# Nanobody design against enterobactin synthase component D

The target is enterobactin synthase component D from *Pseudoduganella namucuonensis*.

Target sequence: MDDSLASNIADTIIDQHERQLLAGPWRFSQGLSLVFSAKESFFKAAFPLVKRYFDFDGVRMVDIDYAAKRFSLRVAEPLAPELPRGRILTGSFQYDEKSVFTVLAQRPSLS

Starting nanobody, numbered sequentially along the chain: EVQLVESGGGLVQAGGSLRLSCVASGITNAFYFAAWYRQPPGNERDWVATIMFSSAYYADSVKGRFTVSRDNAKNTLYLQMNSLEPEDTATYYCWDKKFKIWGQGTLVTVSS

Here is the predicted structure of the unmutated complex.
Amino acid sequence: MDDSLASNIADTIIDQHERQLLAGPWRFSQGLSLVFSAKESFFKAAFPLVKRYFDFDGVRMVDIDYAAKRFSLRVAEPLAPELPRGRILTGSFQYDEKSVFTVLAQRPSLS
Amino acid sequence: EVQLVESGGGLVQAGGSLRLSCVASGITNAFYFAAWYRQPPGNERDWVATIMFSSAYYADSVKGRFTVSRDNAKNTLYLQMNSLEPEDTATYYCWDKKFKIWGQGTLVTVSS
Repeated sequence: MDDSLASNIADTIIDQHERQLLAGPWRFSQGLSLVFSAKESFFKAAFPLVKRYFDFDGVRMVDIDYAAKRFSLRVAEPLAPELPRGRILTGSFQYDEKSVFTVLAQRPSLS
Repeated sequence: EVQLVESGGGLVQAGGSLRLSCVASGITNAFYFAAWYRQPPGNERDWVATIMFSSAYYADSVKGRFTVSRDNAKNTLYLQMNSLEPEDTATYYCWDKKFKIWGQGTLVTVSS
């Protein structure tokens, strides 16, 4: 994702609070890619339970630990009995010069 | 002004195929986060497919038969519909998350 595209579509991926989390050591486009990848990992894991469209507004990044390569997401709306508003899911990330990869530490179906 | 215009609807026999198009005008970088919905006659609007940047997701009823895609150069969202069934009869709408706008709809009628 190049810097021009990242700036143009950022508001569809992150809110103002999440944008503040990206004021760290990474370029904005790398940080945006991390948040997108984490939310997509969440969507893929959650979709079998929810079985309807929900967008990135359904979950928010609330913490990034760059040293430990971990992140935390908070469920922003009640999506399923297993995914009540406020549930925290954690995950890890890896990266190379052009990509960021994320994995959730918990399956949404587990309480 | 930002507009989405669907096309490609029509009458088709069961088992046939159609490709719907949704063209965005007045903007660039549309359809990175976009969806297709459909409204069967006398029913509520149902989710069909979503594109999230490079990934696509489908309702169970259309999975394996429908494919959503985006052409950035043409600022167009597509829905390829194969193996159509009478239950697919509906008005199909595109939606773009960035601009939070809907198209006008295109009617698809699948005859048995």

All structures and binding outcomes here are computed predictions, not measurements.

## 1. Tyr32Phe and Phe53Val

For Tyr32Phe with Phe53Val, predicted binding is much lower. In the template, initially the starting nanobody, CDR1 Tyr32 rests on target Leu5, and CDR2 Phe53 covers target Leu5, Ile9 and Phe36. The mutant has no reliable modelled pose. Valine may be too short for this hydrophobic patch, but the mutations cannot be separated. Neither is kept.

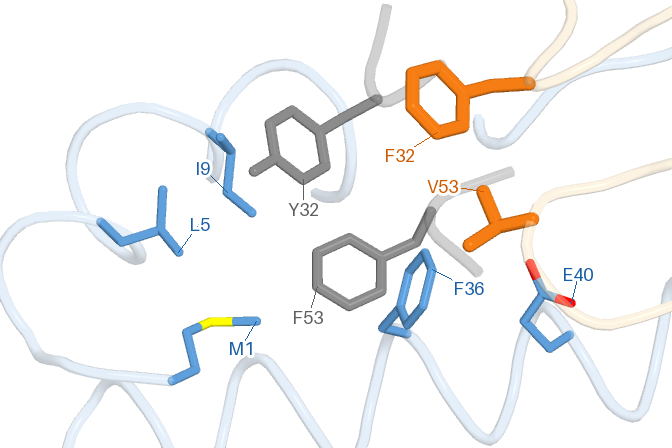
Tyr32Phe and Phe53Val near target Leu5, Ile9 and Phe36, with old side chains gray, new ones orange and target residues blue. Dashes in these pictures mark polar contacts in a single prediction; only those that persist from model to model count as bonds in the text.

## 2. Tyr57Ala

Tyr57Ala likely leaves complex formation unaffected. The CDR2 tyrosine hydrogen-bonds to target Glu40 and lies against Phe43 and Lys44, while alanine retains only the Phe43 contact. The ring and hydroxyl seem to contribute less than their contacts suggest. The template is unchanged.

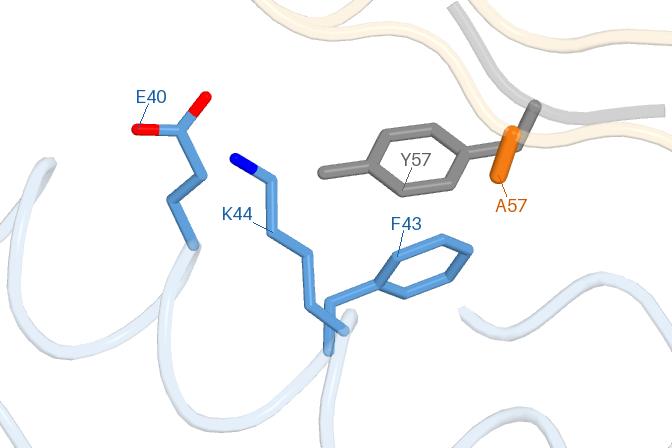
Tyr57Ala beside target Glu40, Phe43 and Lys44.

## 3. Asn29Tyr

Asn29Tyr is predicted to improve binding. In CDR1, asparagine touches only target Leu5. Tyrosine keeps that contact, adds packing against Asn8 and hydrogen-bonds to Ser4, while binder Tyr32 picks up target Ile9. A large ring with a polar tip plausibly suits this partly polar helix face. The mutant becomes the template.

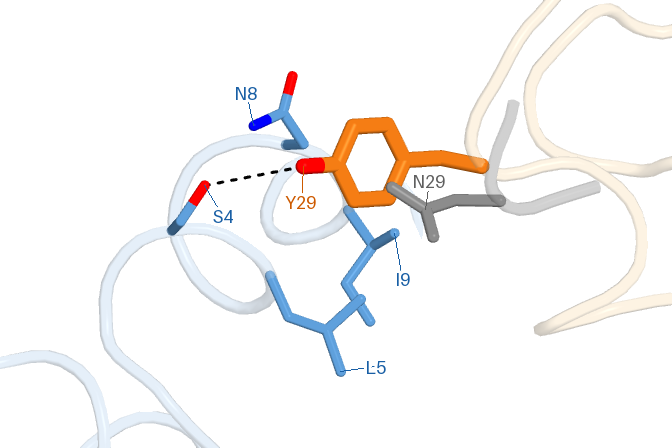
Asn29Tyr beside target Ser4, Leu5, Asn8 and Ile9.

## 4. Tyr29Gly and Tyr57Ile

The predicted affinity of the Tyr29Gly, Tyr57Ile mutant falls behind the template's. Glycine gives up target Ser4 and Leu5 and only grazes Asn8. Isoleucine trades the contacts with target Glu40 and Lys44 for Phe47, keeping Phe43. Since binder position 57 tolerates alanine, losing Tyr29 is the likelier cause, though it is not isolated here. Both tyrosines stay.

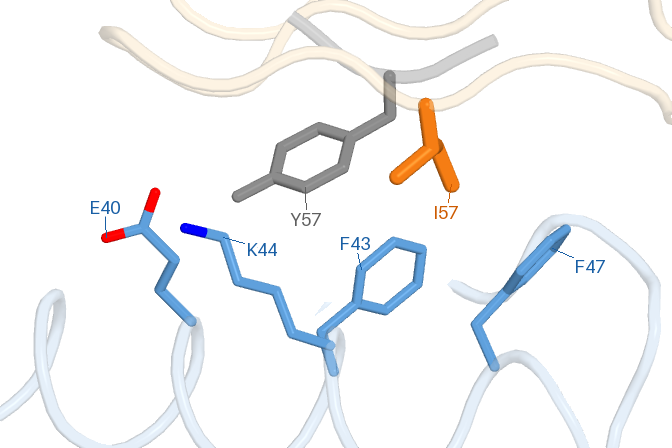
Tyr57Ile beside target Glu40, Phe43, Lys44 and Phe47.

## 5. Ser55Asn

Ser55Asn is probably a wash for predicted binding. Both side chains hydrogen-bond from CDR2 to target Glu40, and asparagine also packs against it. Exchanging one small polar donor for another apparently adds little, and serine stays.

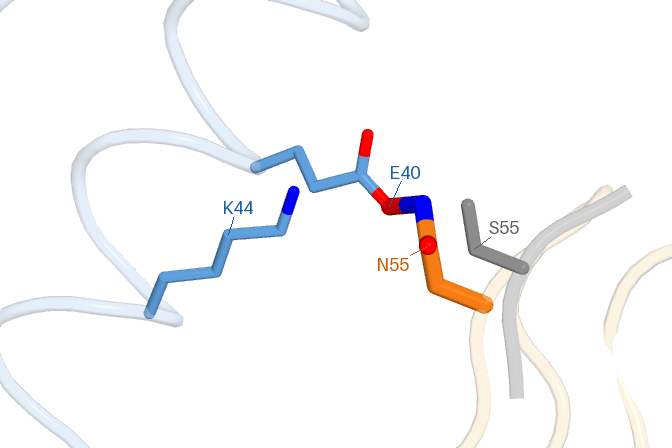
Ser55Asn beside target Glu40 and Lys44.

## 6. Met52Arg and Phe53Leu

With Met52Arg and Phe53Leu, predicted binding is higher. CDR2 Met52 lies among target Phe43, Tyr53 and Phe56. Arginine keeps the two phenylalanine contacts, forms a salt bridge with target Glu40 and hydrogen-bonds to the backbone of target Phe54. Leucine touches only target Phe36, where phenylalanine also reached Met1, Leu5 and Ile9, and binder Ser55 loses its bond to Glu40.

Arginine plausibly fits because its stem can lie along aromatic rings while its tip meets an acid. Neither mutation is tested alone, so the gain belongs to the pair, and both enter the template.

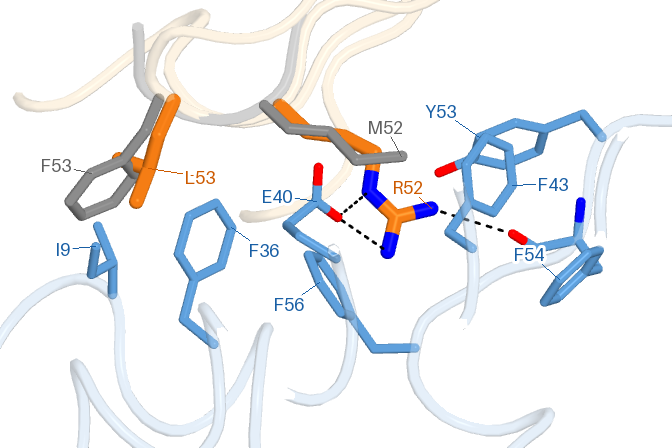
Met52Arg and Phe53Leu among target Phe36, Glu40, Phe43, Tyr53, Phe54 and Phe56.

## 7. Lys97Glu

Lys97Glu is expected to make little difference to complex formation. CDR3 Lys97 packs against target Thr12 and Asp55 and forms a salt bridge with the latter. Glutamate keeps the packing and hydrogen-bonds to target Tyr53, but puts like charges close together. Either the bridge is worth little or the new bond compensates. Lysine stays.

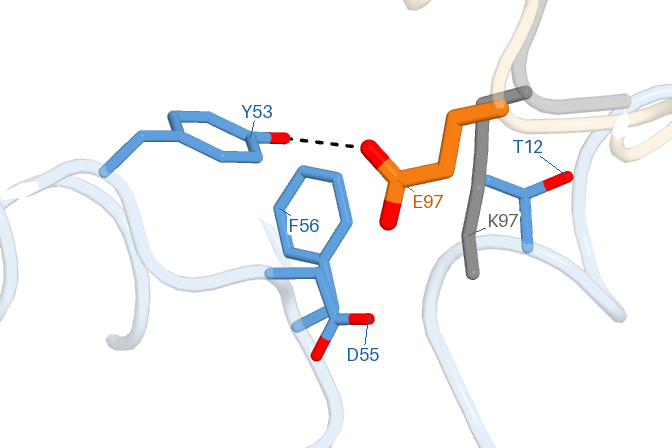
Lys97Glu beside target Thr12, Tyr53 and Asp55.

## 8. Tyr32Lys

Tyr32Lys appears to have no effect on predicted binding. Lysine keeps the contact with target Leu5 and also touches Ile9, while binder Tyr29 swaps its hydrogen bond to target Ser4 for packing. Lysine's aliphatic stem may stand in for the ring. The mutation is not kept.

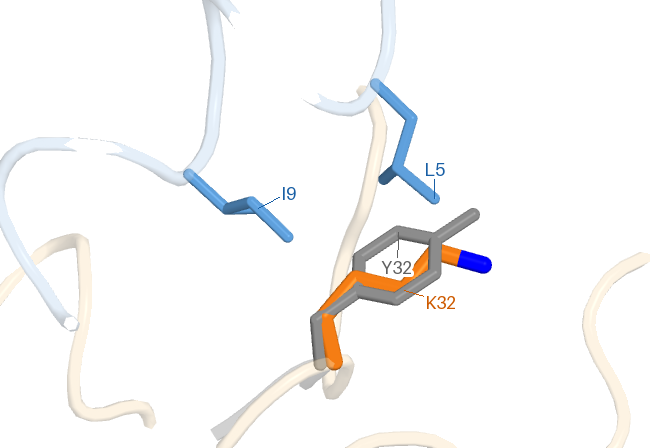
Tyr32Lys beside target Leu5 and Ile9.

## 9. Lys97Arg and Lys98Gln

The Lys97Arg, Lys98Gln mutant comes out even with the template in predicted affinity. Arginine preserves the packing on target Thr12 and the salt bridge to Asp55. Glutamine loses Lys98's hydrogen bond to the backbone of target Asn8 and only brushes that helix, suggesting that the bond is dispensable. Both CDR3 lysines stay.

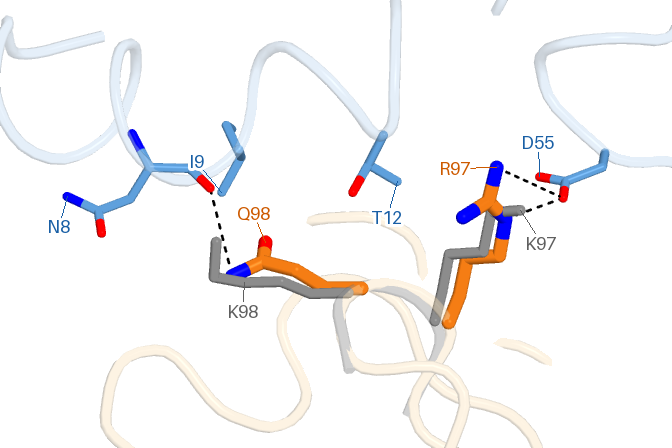
Lys97Arg and Lys98Gln beside target Asn8, Ile9, Thr12 and Asp55.

## 10. Phe33Pro

Phe33Pro brings a large predicted impairment. CDR1 Phe33 reaches target Ile9, Thr12, Ile13, Phe36 and Phe56, whereas proline touches only Thr12 and Phe56. Polar contacts gained elsewhere do not rescue it. Proline restricts the backbone and removes its amide hydrogen, so it may disturb CDR1 in ways the contacts do not show. The template is unchanged.

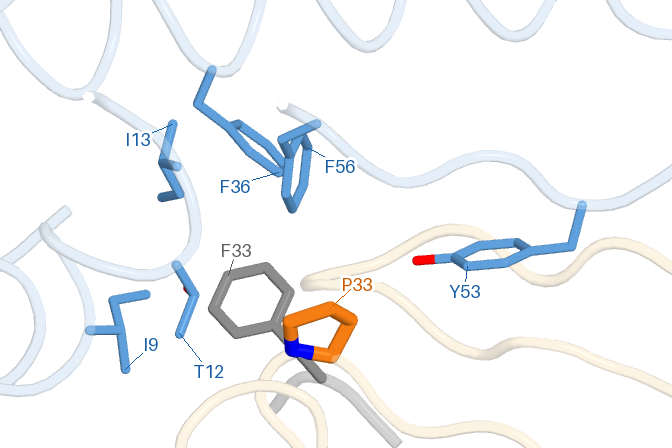
Phe33Pro among target Ile9, Thr12, Ile13, Phe36 and Phe56.

## 11. Tyr29His

For Tyr29His, computed binding is lower. Histidine keeps the contact with target Asn8 but loses both Leu5 and the hydrogen bond to Ser4. Its smaller, more polar ring probably cannot span the helix face as tyrosine does. Tyr29 stays.

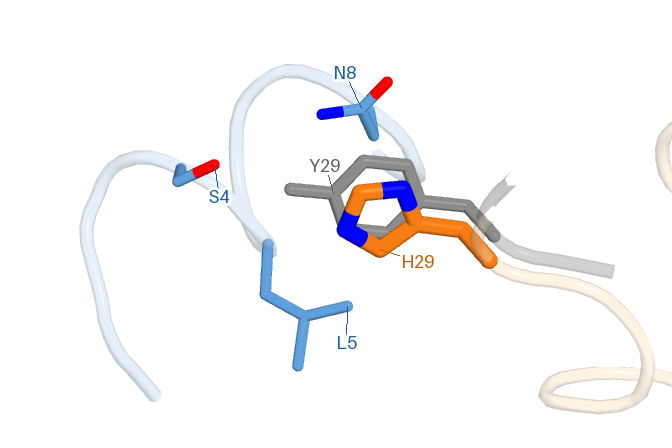
Tyr29His beside target Ser4, Leu5 and Asn8.

## 12. Phe33Leu

Phe33Leu likely leaves complex formation as it is. Leucine holds target Thr12 and Phe56 and gives up Ile9, Ile13 and Phe36. Those are proline's contacts too, which suggests that proline's penalty comes from its backbone rather than from lost packing. Leucine is not adopted.

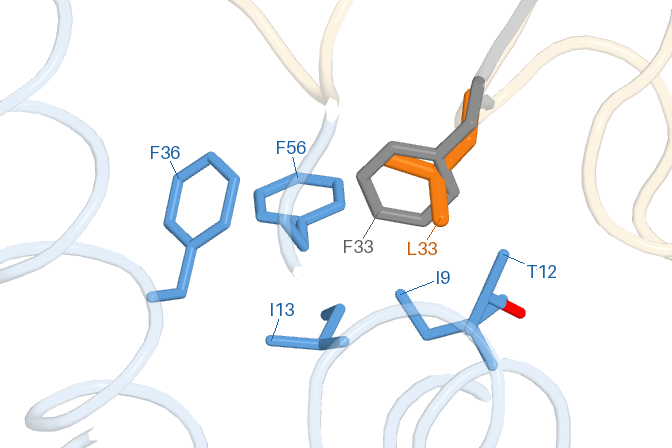
Phe33Leu among target Ile9, Thr12, Ile13, Phe36 and Phe56.

## 13. Ser55Thr

Ser55Thr has no apparent effect on modelled binding. In this template, serine sits at the fringe of target Glu40 and Lys44, and threonine does the same. The added methyl group seems to find nothing to pack against, and serine stays.

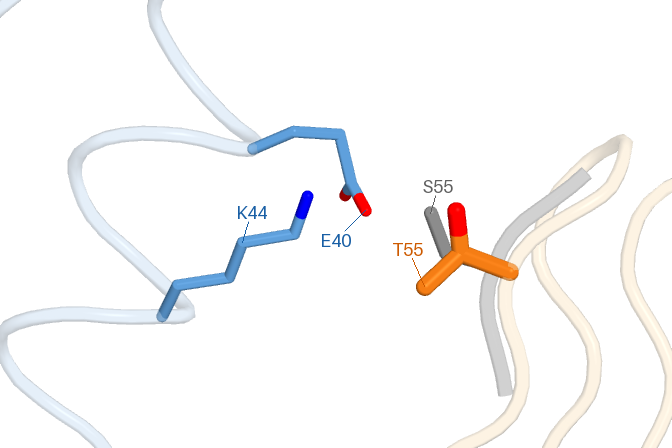
Ser55Thr beside target Glu40 and Lys44.

## 14. Lys98Asn

The predicted affinity of the Lys98Asn mutant is level with the template's. Asparagine keeps the bond to the backbone of target Asn8, adds one to Thr12 and touches Ile9. Binder Lys97 meanwhile loses its packing on Thr12, so gains and losses may cancel. Lys98 stays.

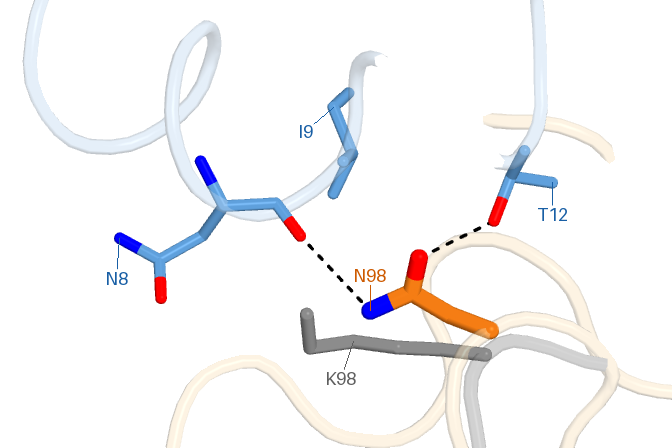
Lys98Asn beside target Asn8, Ile9 and Thr12.

## 15. Tyr58Trp

Tyr58Trp is a probable wash in the predictions. The CDR2 tyrosine only skims target Phe47, and tryptophan makes no consistent contact. The position seems too peripheral to use a larger ring, and the template is unchanged.

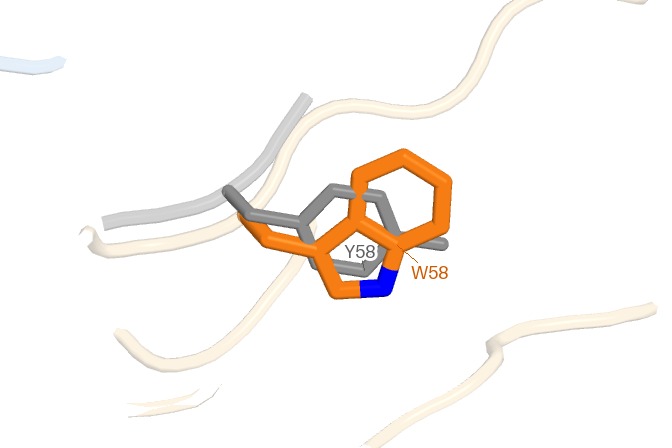
Tyr58Trp, with no target residue close enough to draw.

## 16. Phe33Val

For Phe33Val, predicted binding is much higher. Valine keeps target Thr12 and Phe56 and gives up Ile9, Ile13 and Phe36. Elsewhere, binder Arg52 gains packing on target Tyr53, binder Ser55 regains its bond to Glu40, and binder Tyr29 packs against Ser4.

Leucine and proline touch the same target residues as valine, so direct contacts do not explain the gain. A compact, β-branched side chain may support the local backbone while letting its neighbors settle closer. The mutant becomes the template.

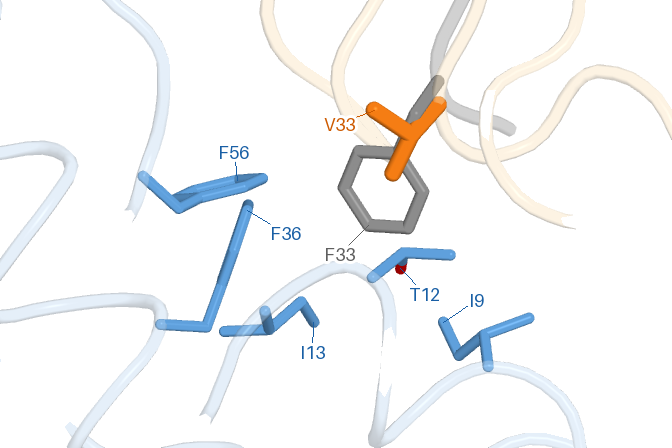
Phe33Val among target Ile9, Thr12, Ile13, Phe36 and Phe56.

## 17. Ser54Gly

Ser54Gly likely has no bearing on complex formation. Neither residue makes lasting contact with the target from this CDR2 position, and the added flexibility brings no evident benefit. Serine stays.

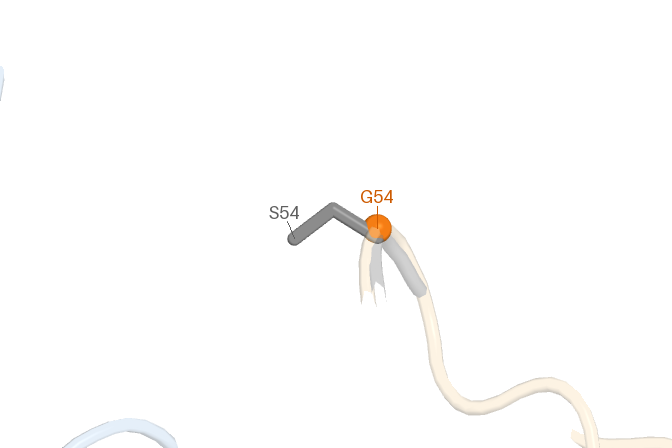
Ser54Gly, with no target residue close enough to draw.

## 18. Leu53Trp

Leu53Trp is predicted to impair binding severely. Leucine here touches target Ile9 and Phe36, and tryptophan extends to Met1 and Leu5 as well. However, binder Arg52 loses its hydrogen bond and packing with target Tyr53, and binder Tyr29 loses its packing on Ser4. The bulky indole may push its neighbors out of place. Leucine stays.

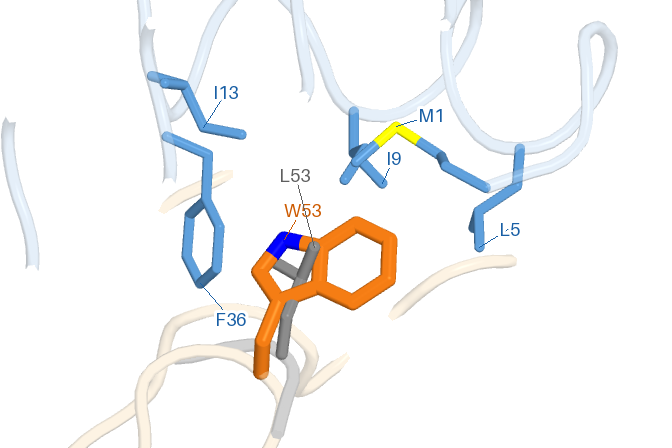
Leu53Trp among target Met1, Leu5, Ile9, Ile13 and Phe36.

## The final design

The best design is mutant 16, which carries Asn29Tyr, Phe33Val, Met52Arg and Phe53Leu. Its predicted binding is far better than the starting nanobody's, and its interface is modelled with confidence.

Final sequence: EVQLVESGGGLVQAGGSLRLSCVASGITYAFYVAAWYRQPPGNERDWVATIRLSSAYYADSVKGRFTVSRDNAKNTLYLQMNSLEPEDTATYYCWDKKFKIWGQGTLVTVSS

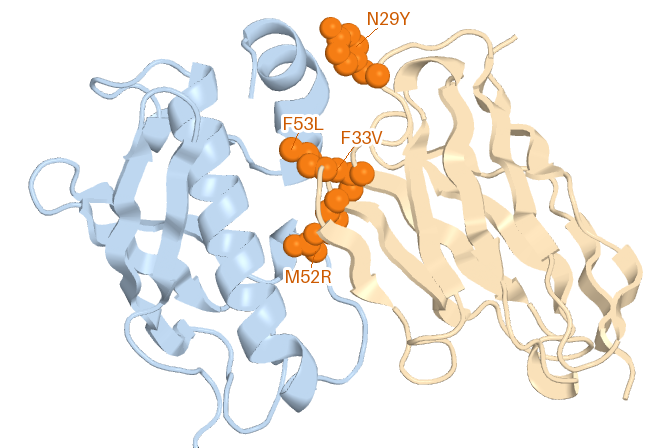
The whole final complex, with the target pale blue, the binder pale orange and the side chains that differ from the start as orange spheres.

## What the target wants from a binder

The predictions favor tyrosine at binder position 29, spanning target Ser4, Leu5 and Asn8, and compact valine at 33, against target Thr12 and Phe56. They also favor Arg52 and Leu53 as a pair. Arginine bridges to target Glu40 among Phe43, Tyr53 and Phe56, while leucine gives a medium-sized hydrophobic contact with Ile9 and Phe36. Framework Trp47 and CDR2 Thr50 also lie against target Tyr53, but are untested.

Binder positions 32, 54, 55, 57, 58, 97 and 98 each tolerate at least one substitution, and extra polar contacts there bring no clear predicted gain.

The predictions disfavor histidine at 29, proline at 33 and tryptophan at 53. Glycine at 29 and valine at 53 are also suspect, though each appears only in a double mutant. Overall, side chains sized to fit the central hydrophobic patch fare better in the models than those that simply touch more of it.